User: The target is the phosphocarrier protein HPr from Microbacteriaceae: MTRASQTVVVVNPSGLHARPATELSRLAGSLESSVQIAARGRSVNGASVLGVMSLGIGRGDEIEVTCDGPTADIDLDTLITAVESGLGESLS

The starting binder is a nanobody: QVQLQESGGGLVQAGGSLRLSCAVSGIAADELVKYWYRQAPGKQRELVAIIVSENVIKYADSAKGRFTISRDNTKNTVYLQMDNLKPEDTAVYYCNARDYADTYWGQGTQVTVSS

Here is the predicted structure of the unmutated complex.
């Protein structure tokens, strides 16, 4: 009974280019929940770096993160925090 | 081969503290998300905490404010510091790691909190 979803704004200066897309996909693949990322009317497997990059997400774009599984709420909160923190990139 | 070993459990009086350790071999601890779970007798396993990085740490409501998850990459070990323990915290505690292909569990460490 455990699907959670939330939108978040991508803060990376070049959007979800290869480096942050890889970090997002790696995180998504290591969580207990199944993760989907949606934007521009498309939804992709969050654990697929090529899928995430295919969305063409730029700085300031919103994405919808959906987690499905027994720990969906905390996994979603984890992903949202990671995206807001820049996925390992310096934001300054 | 990936292996996780929990240690540091034991018998403690209510109000006391324990530090659990999860020793990781076969992978670097900072490369995989580390969960702590617990399972009390007759209950379903429940999440306690997640560490992704020093800036991305989350806790279940039952642990918030009392437990602290941390990581020491030089020792390849994940810790769970448990303070102000209550009898309700009595459980077997497990660490867990995942990659995109596999899930890894330790054998667990027993924590018993007496009143």
């Amino acid at each position: 009974m455990t699907r959670a979803s939330q939108t978040v704004v991508v803060v990376n200066p070049s959007g979800l280019h290869a480096r942050p897309a890889t970090e997002l996909s790696r995180l998504a693949g290591s969580l207990e929940s199944s993760v989907q990322i949606a934007a521009r009317g498309r939804s992709v497997n969050g654990a697929s770096v090529l899928g995430v990059m295919s969305l063409g997400i730029g700085r300031g774009d919103e994405i919808e993160v959906t987690c499905d599984g027994p720990t969906a709420d905390i996994d979603l909160d984890t992903l949202i925090t990671a995206v807001e923190s820049g996925l390992g990139e310096s934001l300054s | 081969q990936v292996q996780l070993q929990e240690s540091g459990g034991g018998l403690v009086q209510a109000g006391g503290s324990l530090r659990l350790s999860c020793a990781v071999s076969g992978i670097a601890a900072d490369e995989l998300v580390k969960y702590w779970y617990r399972q009390a007798p007759g209950k379903q396993r429940e999440l306690v905490a997640i560490i992704v990085s020093e800036n991305v740490i989350k806790y279940a409501d039952s642990a918030k404010g009392r437990f602290t998850i941390s990581r020491d990459n030089t020792k390849n070990t994940v810790y769970l510091q448990m303070d102000n323990l209550k009898p309700e915290d009595t459980a077997v505690y497990y660490c867990n790691a995942r990659d995109y292909a596999d899930t890894y569990w330790g054998q667990g460490t027993q924590v018993t909190v007496s009143s």

Where do they meet?

Reply: Mostly on HPr's helices. Nanobody CDR1 and CDR3 meet the target's Arg26 to Glu32, CDR2 covers its Leu27 and Ile74 to Ala82, and the framework reaches its Glu32, Thr71 and Ile74. All structures and binding outcomes here are computed, not measured.

Numbering is sequential along each chain. Mutated residues are the nanobody's, and the partners they touch are HPr's. Each mutant is compared with the parent sequence, the best design so far.

User: What does L32Y/Y100P do? Leu32 in CDR1 grazes Arg26, and Tyr100 in CDR3 grazes Gly29.

Reply: It is predicted to improve binding greatly and becomes the parent sequence. Tyr32 still only grazes Arg26, but Pro100 packs against Arg26 and Gly29. Nanobody Glu31 loses its backbone hydrogen bond to Arg26, and nanobody Tyr35 its packing on Leu31. Proline may stiffen the loop and fit snugly beside glycine, though either mutation could contribute.

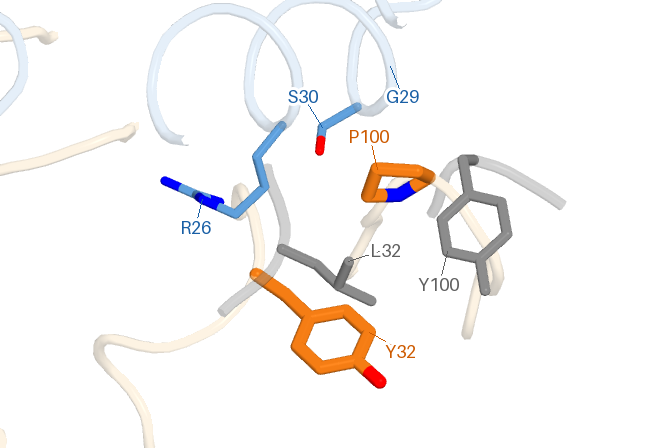
Y100P and L32Y near Arg26, Gly29 and Ser30, with old side chains gray, new ones orange and target residues blue. These views use one predicted model apiece and draw its polar contacts as dashes; only those that persist from model to model count as bonds in the text.

User: And S53N/P100I/A101D? Of these, only Pro100 has steady contacts, with Arg26 and Gly29.

Reply: Computed binding goes down sharply. Ile100 keeps Gly29 but loses Arg26, while Asn53 and Asp101 find no steady partner. Losing proline's fit is a plausible cause.

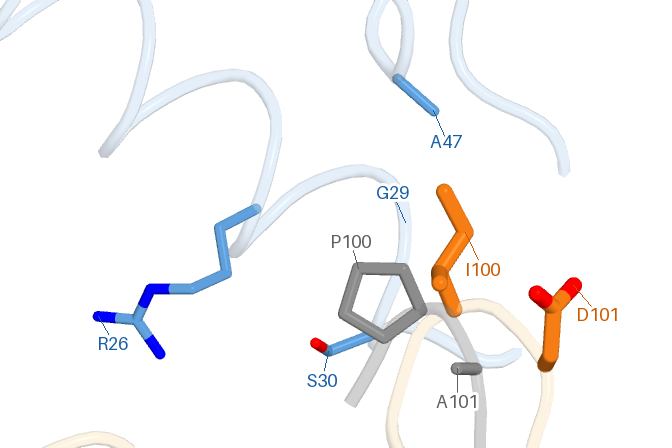
P100I and A101D with target Arg26, Gly29, Ser30 and Ala47.

User: R98L/P100S changes two CDR3 residues: Arg98, which rests on Ser30, and Pro100, on Arg26 and Gly29.

Reply: The predicted effect is strongly negative. No reliable pose emerges, so new contacts are unknown. Removing both a charge and a rigid ring may unsettle the loop.

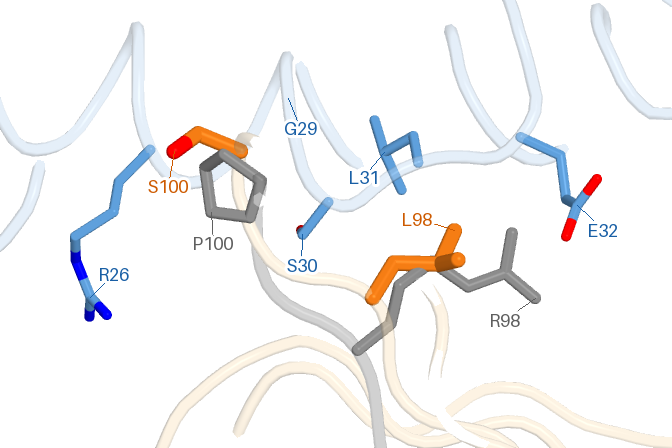
R98L and P100S near target Arg26 and Gly29 to Glu32.

User: What about K58V/R98N? Lys58 in CDR2 lies against Ile74 and Thr78, forms a salt bridge with Asp77 and hydrogen-bonds to Thr81. Arg98 touches Ser30.

Reply: This mutant scores far below the parent sequence, and its placement is uncertain. It removes two positive charges facing an acidic surface, which may matter.

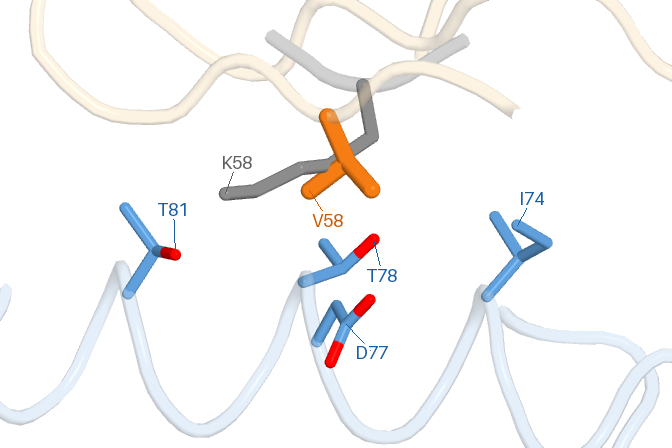
K58V beside target Ile74, Asp77, Thr78 and Thr81.

User: K58T/D99S/P100S alters that same lysine, along with Asp99, which brushes Gly29 and Ser30, and Pro100, on Arg26 and Gly29.

Reply: It is predicted to impair binding severely. Thr58 packs on Ile74 and hydrogen-bonds to Thr78, without the salt bridge. Ser99 remains peripheral, Ser100 loses Arg26, and nanobody Val56 loses Thr78. Any of the three mutations could be responsible.

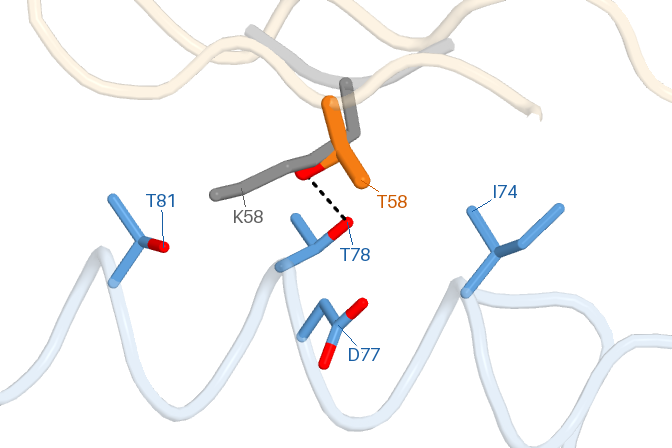
K58T with target Ile74, Asp77, Thr78 and Thr81.

User: How does K34M/N55L fare? Lys34 in CDR1 has no steady contact, and Asn55 in CDR2 skims Thr81 and Ser85.

Reply: Computed binding goes up, and this becomes the parent sequence. Leu55 packs against Ser85, Met34 has no steady partner, and nanobody Glu31 regains its bond to Arg26. Leucine may cover the site's edge better, though an indirect effect of Met34 is possible.

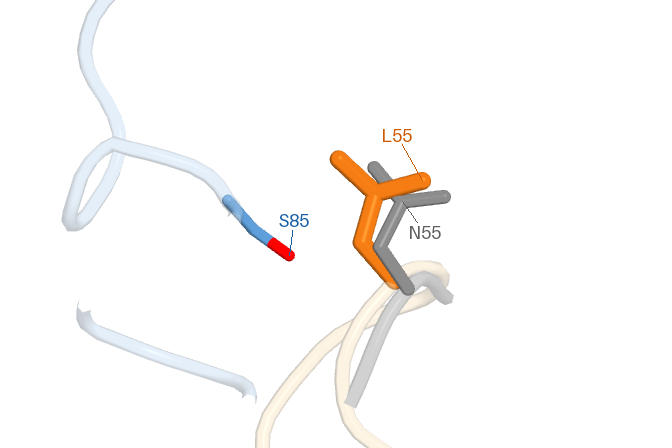
N55L next to target Ser85.

User: I50L/V56F changes two hydrophobic CDR2 residues. Ile50 sits on Ile74, and Val56 on Thr78, Thr81 and Ala82.

Reply: The mutant scores well below the parent sequence. Leu50 leaves Ile74 and only brushes Asp75 and Thr78, while Phe56 adds Leu27 to valine's partners. Nanobody Tyr37 gains a hydrogen bond to Glu32, but the nanobody's Glu31 and Leu55 lose Arg26 and Ser85. The new shapes probably shift a close fit.

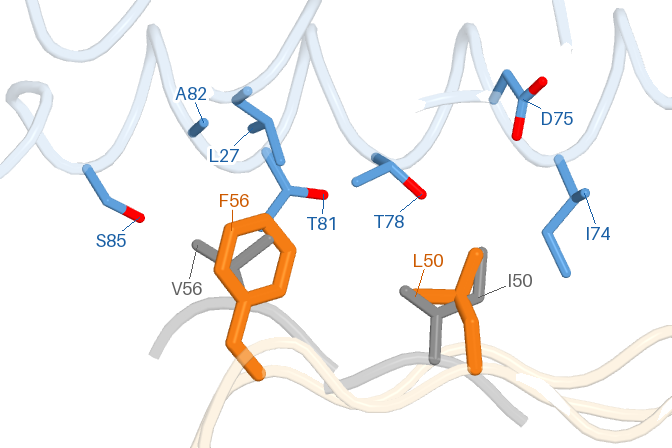
V56F and I50L among target Leu27, Ile74, Asp75, Thr78, Thr81, Ala82 and Ser85.

User: And V56T/R98V? Val56 contacts Thr78, Thr81 and Ala82. Arg98 now touches Ser30 and Glu32 and hydrogen-bonds to Leu31's backbone.

Reply: Computed binding drops steeply, with no dependable pose. Threonine puts a hydroxyl into a packed spot, and valine lacks arginine's reach and polar end; either could hurt.

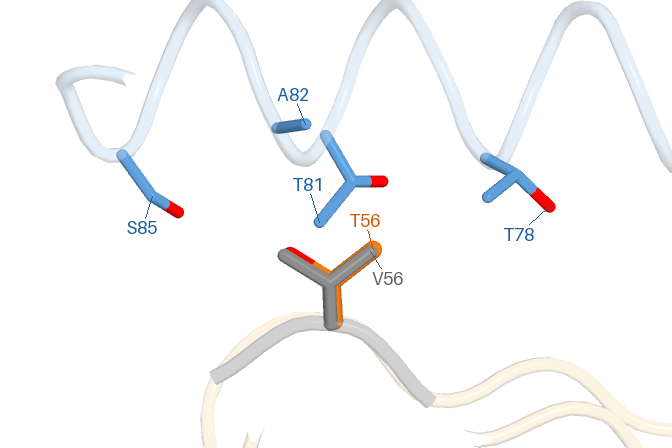
V56T near target Thr78, Thr81, Ala82 and Ser85.

User: V52Y/V56H/K58D is all in CDR2. Val52 touches Leu27, Val56 lies on Thr78, Thr81 and Ala82, and Lys58's contacts include the Asp77 salt bridge.

Reply: The predicted effect is large and negative, and the pose is unresolved. Two rings may crowd the space the valines filled, and Asp58 could repel Asp77.

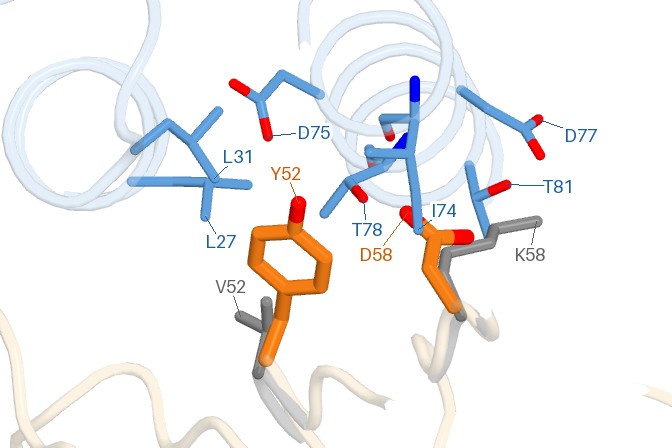
K58D and V52Y laid onto the parent's pose, near target Leu27, Ile74, Asp77 and Thr81.

User: What of V52R/R98W, replacing the valine on Leu27 and the arginine along Ser30 to Glu32?

Reply: It scores far below the parent sequence and has no trustworthy pose. A long, charged side chain seems ill suited to Leu27, and tryptophan cannot supply arginine's charge.

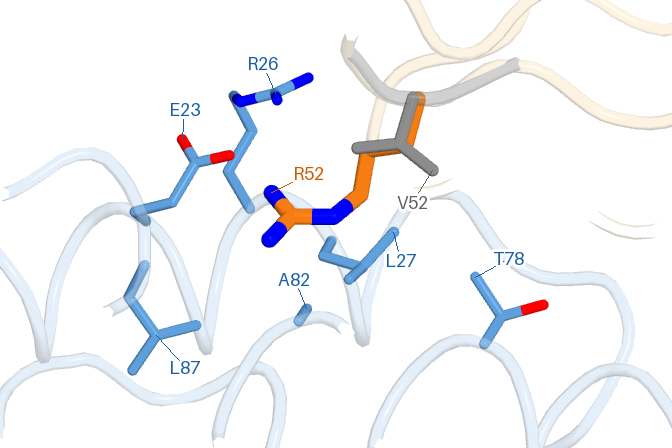
V52R laid onto the parent's pose, near target Glu23, Arg26 and Leu27.

User: In L55S/P100N, the outgoing leucine touches Ser85, and the proline Arg26 and Gly29.

Reply: The pair is predicted to impair binding markedly. Ser55 only skims Thr81 and Ser85, Asn100 retains just Gly29, and nanobody Val56 loses Thr78. Packing seems to loosen at both ends of the site.

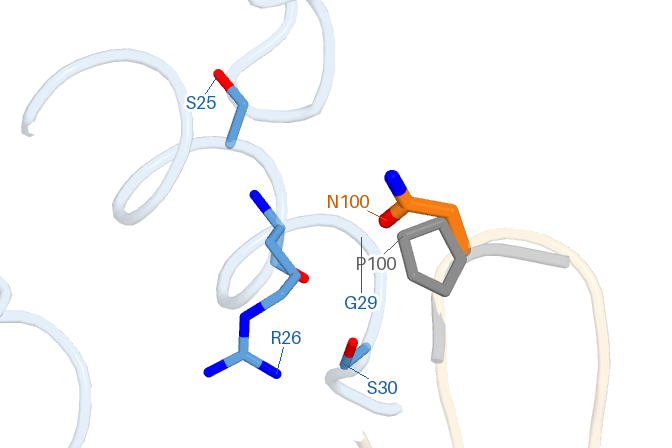
P100N beside target Ser25, Arg26, Gly29 and Ser30.

User: What about A29I/D30E/K58T? Ala29 and Asp30 in CDR1 have no steady contacts, while Lys58 engages Ile74, Asp77, Thr78 and Thr81.

Reply: The predicted effect is positive, making this the parent sequence. Ile29 and Glu30 find no steady partners. Thr58 packs on Ile74 and hydrogen-bonds to Thr78, so the Asp77 salt bridge appears dispensable. The contacts don't explain the gain, but it suggests that D99S/P100S was the trouble in the earlier K58T mutant.

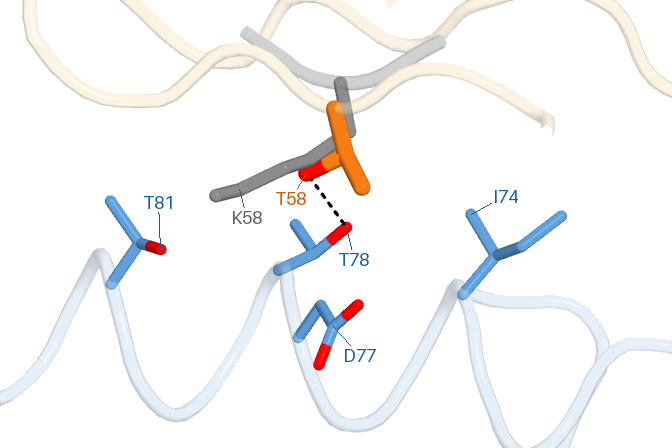
K58T facing target Ile74, Asp77, Thr78 and Thr81.

User: And E31D/T58H/R98T? Glu31 in CDR1 has its backbone bond to Arg26, and Thr58 holds Ile74 and Thr78. Arg98 touches Ser30 and now forms a salt bridge with Glu32.

Reply: Computed binding goes down. Asp31 keeps the backbone bond. His58 touches Ile74 and Thr78 and hydrogen-bonds to Thr81 and Asp77's backbone, but Thr98 reaches only Ser30. Losing Glu32 may outweigh histidine's extra contacts.

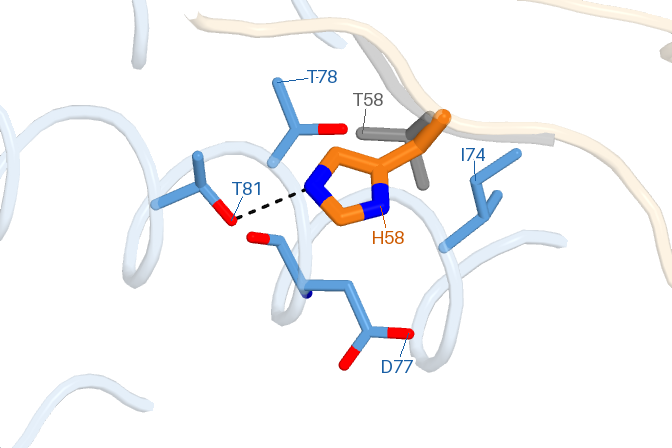
T58H with target Ile74, Asp77, Thr78 and Thr81.

User: L55M/R98N replaces the leucine on Ser85 and the arginine on Ser30 and Glu32.

Reply: That is predicted to impair binding substantially. Met55 merely grazes Thr81 and Ser85. Asn98 touches Ser30 and hydrogen-bonds to its backbone, but loses Glu32. Such a bond may be a poor substitute for a charge pair.

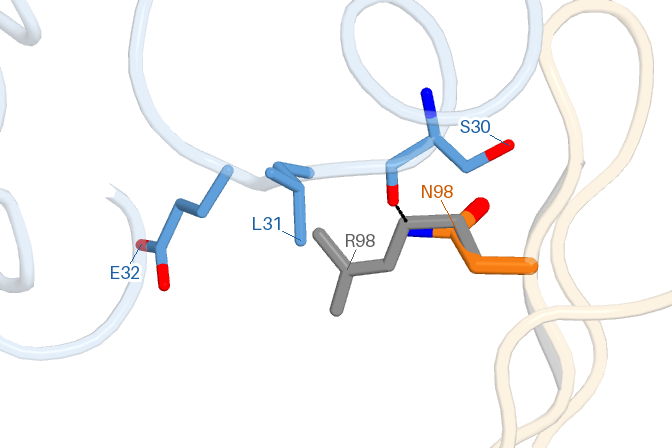
R98N near target Ser30, Leu31 and Glu32.

User: How about L55N/T58S/P100F? Leu55 covers Ser85, Thr58 meets Ile74 and Thr78, and Pro100 meets Arg26 and Gly29.

Reply: Computed binding falls a long way. Ser58 hydrogen-bonds to Asp77 and Thr78 but leaves Ile74. Asn55 only skims Thr81 and Ser85, and Phe100 Gly29 and Ser30. Nanobody Arg98 gains Leu31, yet weaker packing at all three mutated positions probably dominates.

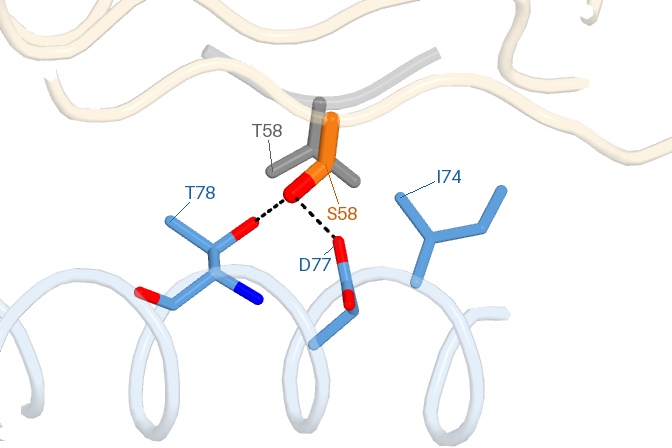
T58S beside target Ile74, Asp77 and Thr78.

User: T58F/P100A swaps the threonine on Ile74 and Thr78 and the proline on Arg26 and Gly29.

Reply: The predicted effect is heavily negative, with no convincing pose. Phenylalanine has no hydroxyl to offer Thr78, and alanine may leave CDR3 too flexible.

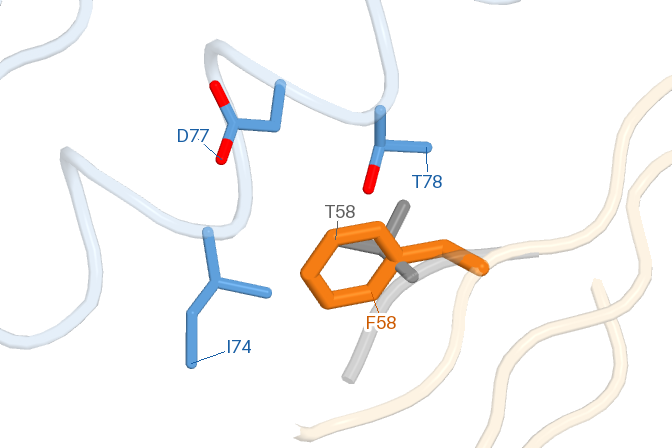
T58F near target Ile74, Asp77 and Thr78.

User: And V52L/T58S, where Val52 touches Leu27 and Thr58 touches Ile74 and Thr78?

Reply: It scores far below the parent sequence. Leu52 still meets Leu27, and Ser58 touches Ile74 and hydrogen-bonds to Asp77 and Thr78. The contacts don't account for the drop. Both mutations remove a beta branch, which might help hold CDR2 in shape.

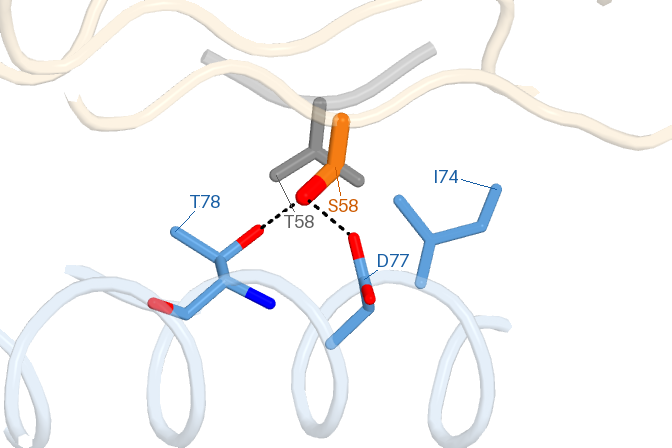
T58S with target Ile74, Asp77 and Thr78.

User: What happens with L55S/R98F? Leu55 rests on Ser85, and Arg98 on Ser30 and Glu32.

Reply: Computed binding declines sharply, and no pose is dependable. Serine is probably too small to cover the edge, and phenylalanine cannot pair with Glu32's charge.

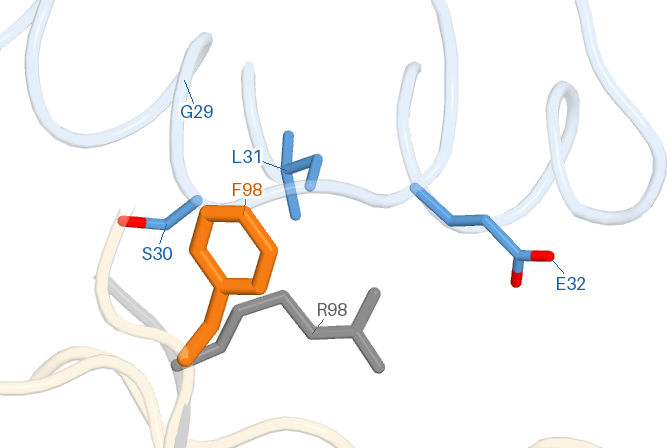
R98F near target Gly29 to Glu32.

User: And T58G/R98N? Thr58 holds Ile74 and Thr78, and Arg98 holds Ser30 and Glu32.

Reply: It is predicted to impair binding greatly, leaving the placement uncertain. Glycine has no side chain and asparagine no charge, so two anchors probably weaken together.

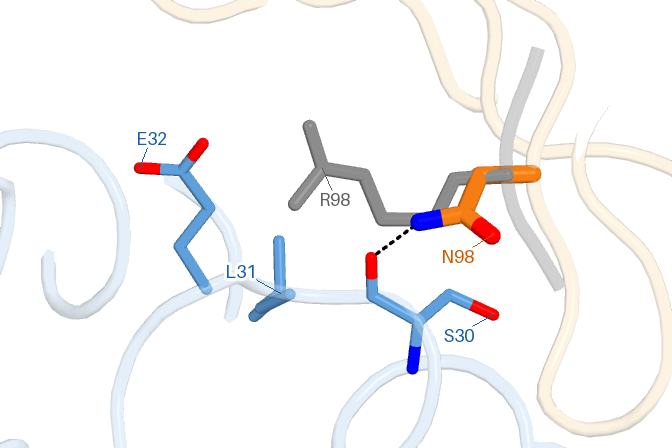
R98N beside target Ser30, Leu31 and Glu32.

User: Which design is best overall?

Reply: The one carrying A29I/D30E/L32Y/K34M/N55L/K58T/Y100P, with a confidently modelled interface and predicted binding far above the start: QVQLQESGGGLVQAGGSLRLSCAVSGIAIEEYVMYWYRQAPGKQRELVAIIVSELVITYADSAKGRFTISRDNTKNTVYLQMDNLKPEDTAVYYCNARDPADTYWGQGTQVTVSS

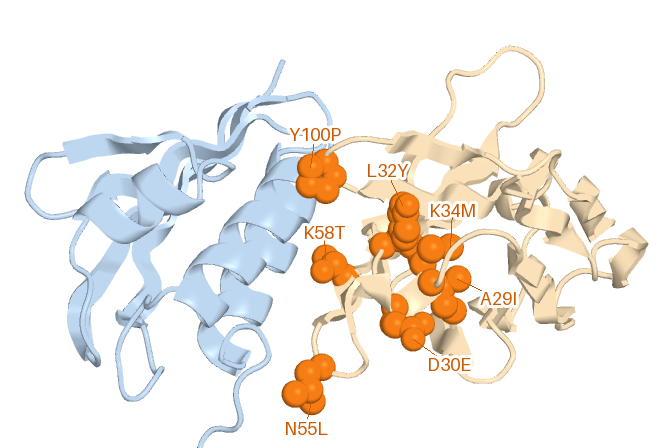
The final complex, with HPr pale blue, the nanobody pale orange and side chains that differ from the start as orange spheres.

User: So what does this target want from a binder?

Reply: In CDR3, the predictions favor Pro100 against HPr's Arg26 and Gly29, and long, positive Arg98 reaching its Ser30 and Glu32. Every mutant replacing either scores lower, though always with other mutations present.

In CDR2, they favor compact hydrophobic side chains: Ile50 on the target's Ile74, Val52 on its Leu27, Val56 on its Thr78, Thr81 and Ala82, and Leu55 on its Ser85. Position 58 accommodates lysine or threonine, the latter combining packing on Ile74 with a hydrogen bond to Thr78.

Around these, nanobody Glu31 bonds to Arg26, Val33 and Tyr35 meet Ser30, and framework Tyr37 bonds to Glu32 while Leu47 packs on Thr71 and Ile74.

The predictions argue against bulkier or polar replacements at nanobody positions 52 and 56, small polar residues at 55, and giving up Arg98's charge or Pro100's ring. Extra hydrogen bonds at 58 are no guarantee of better computed binding.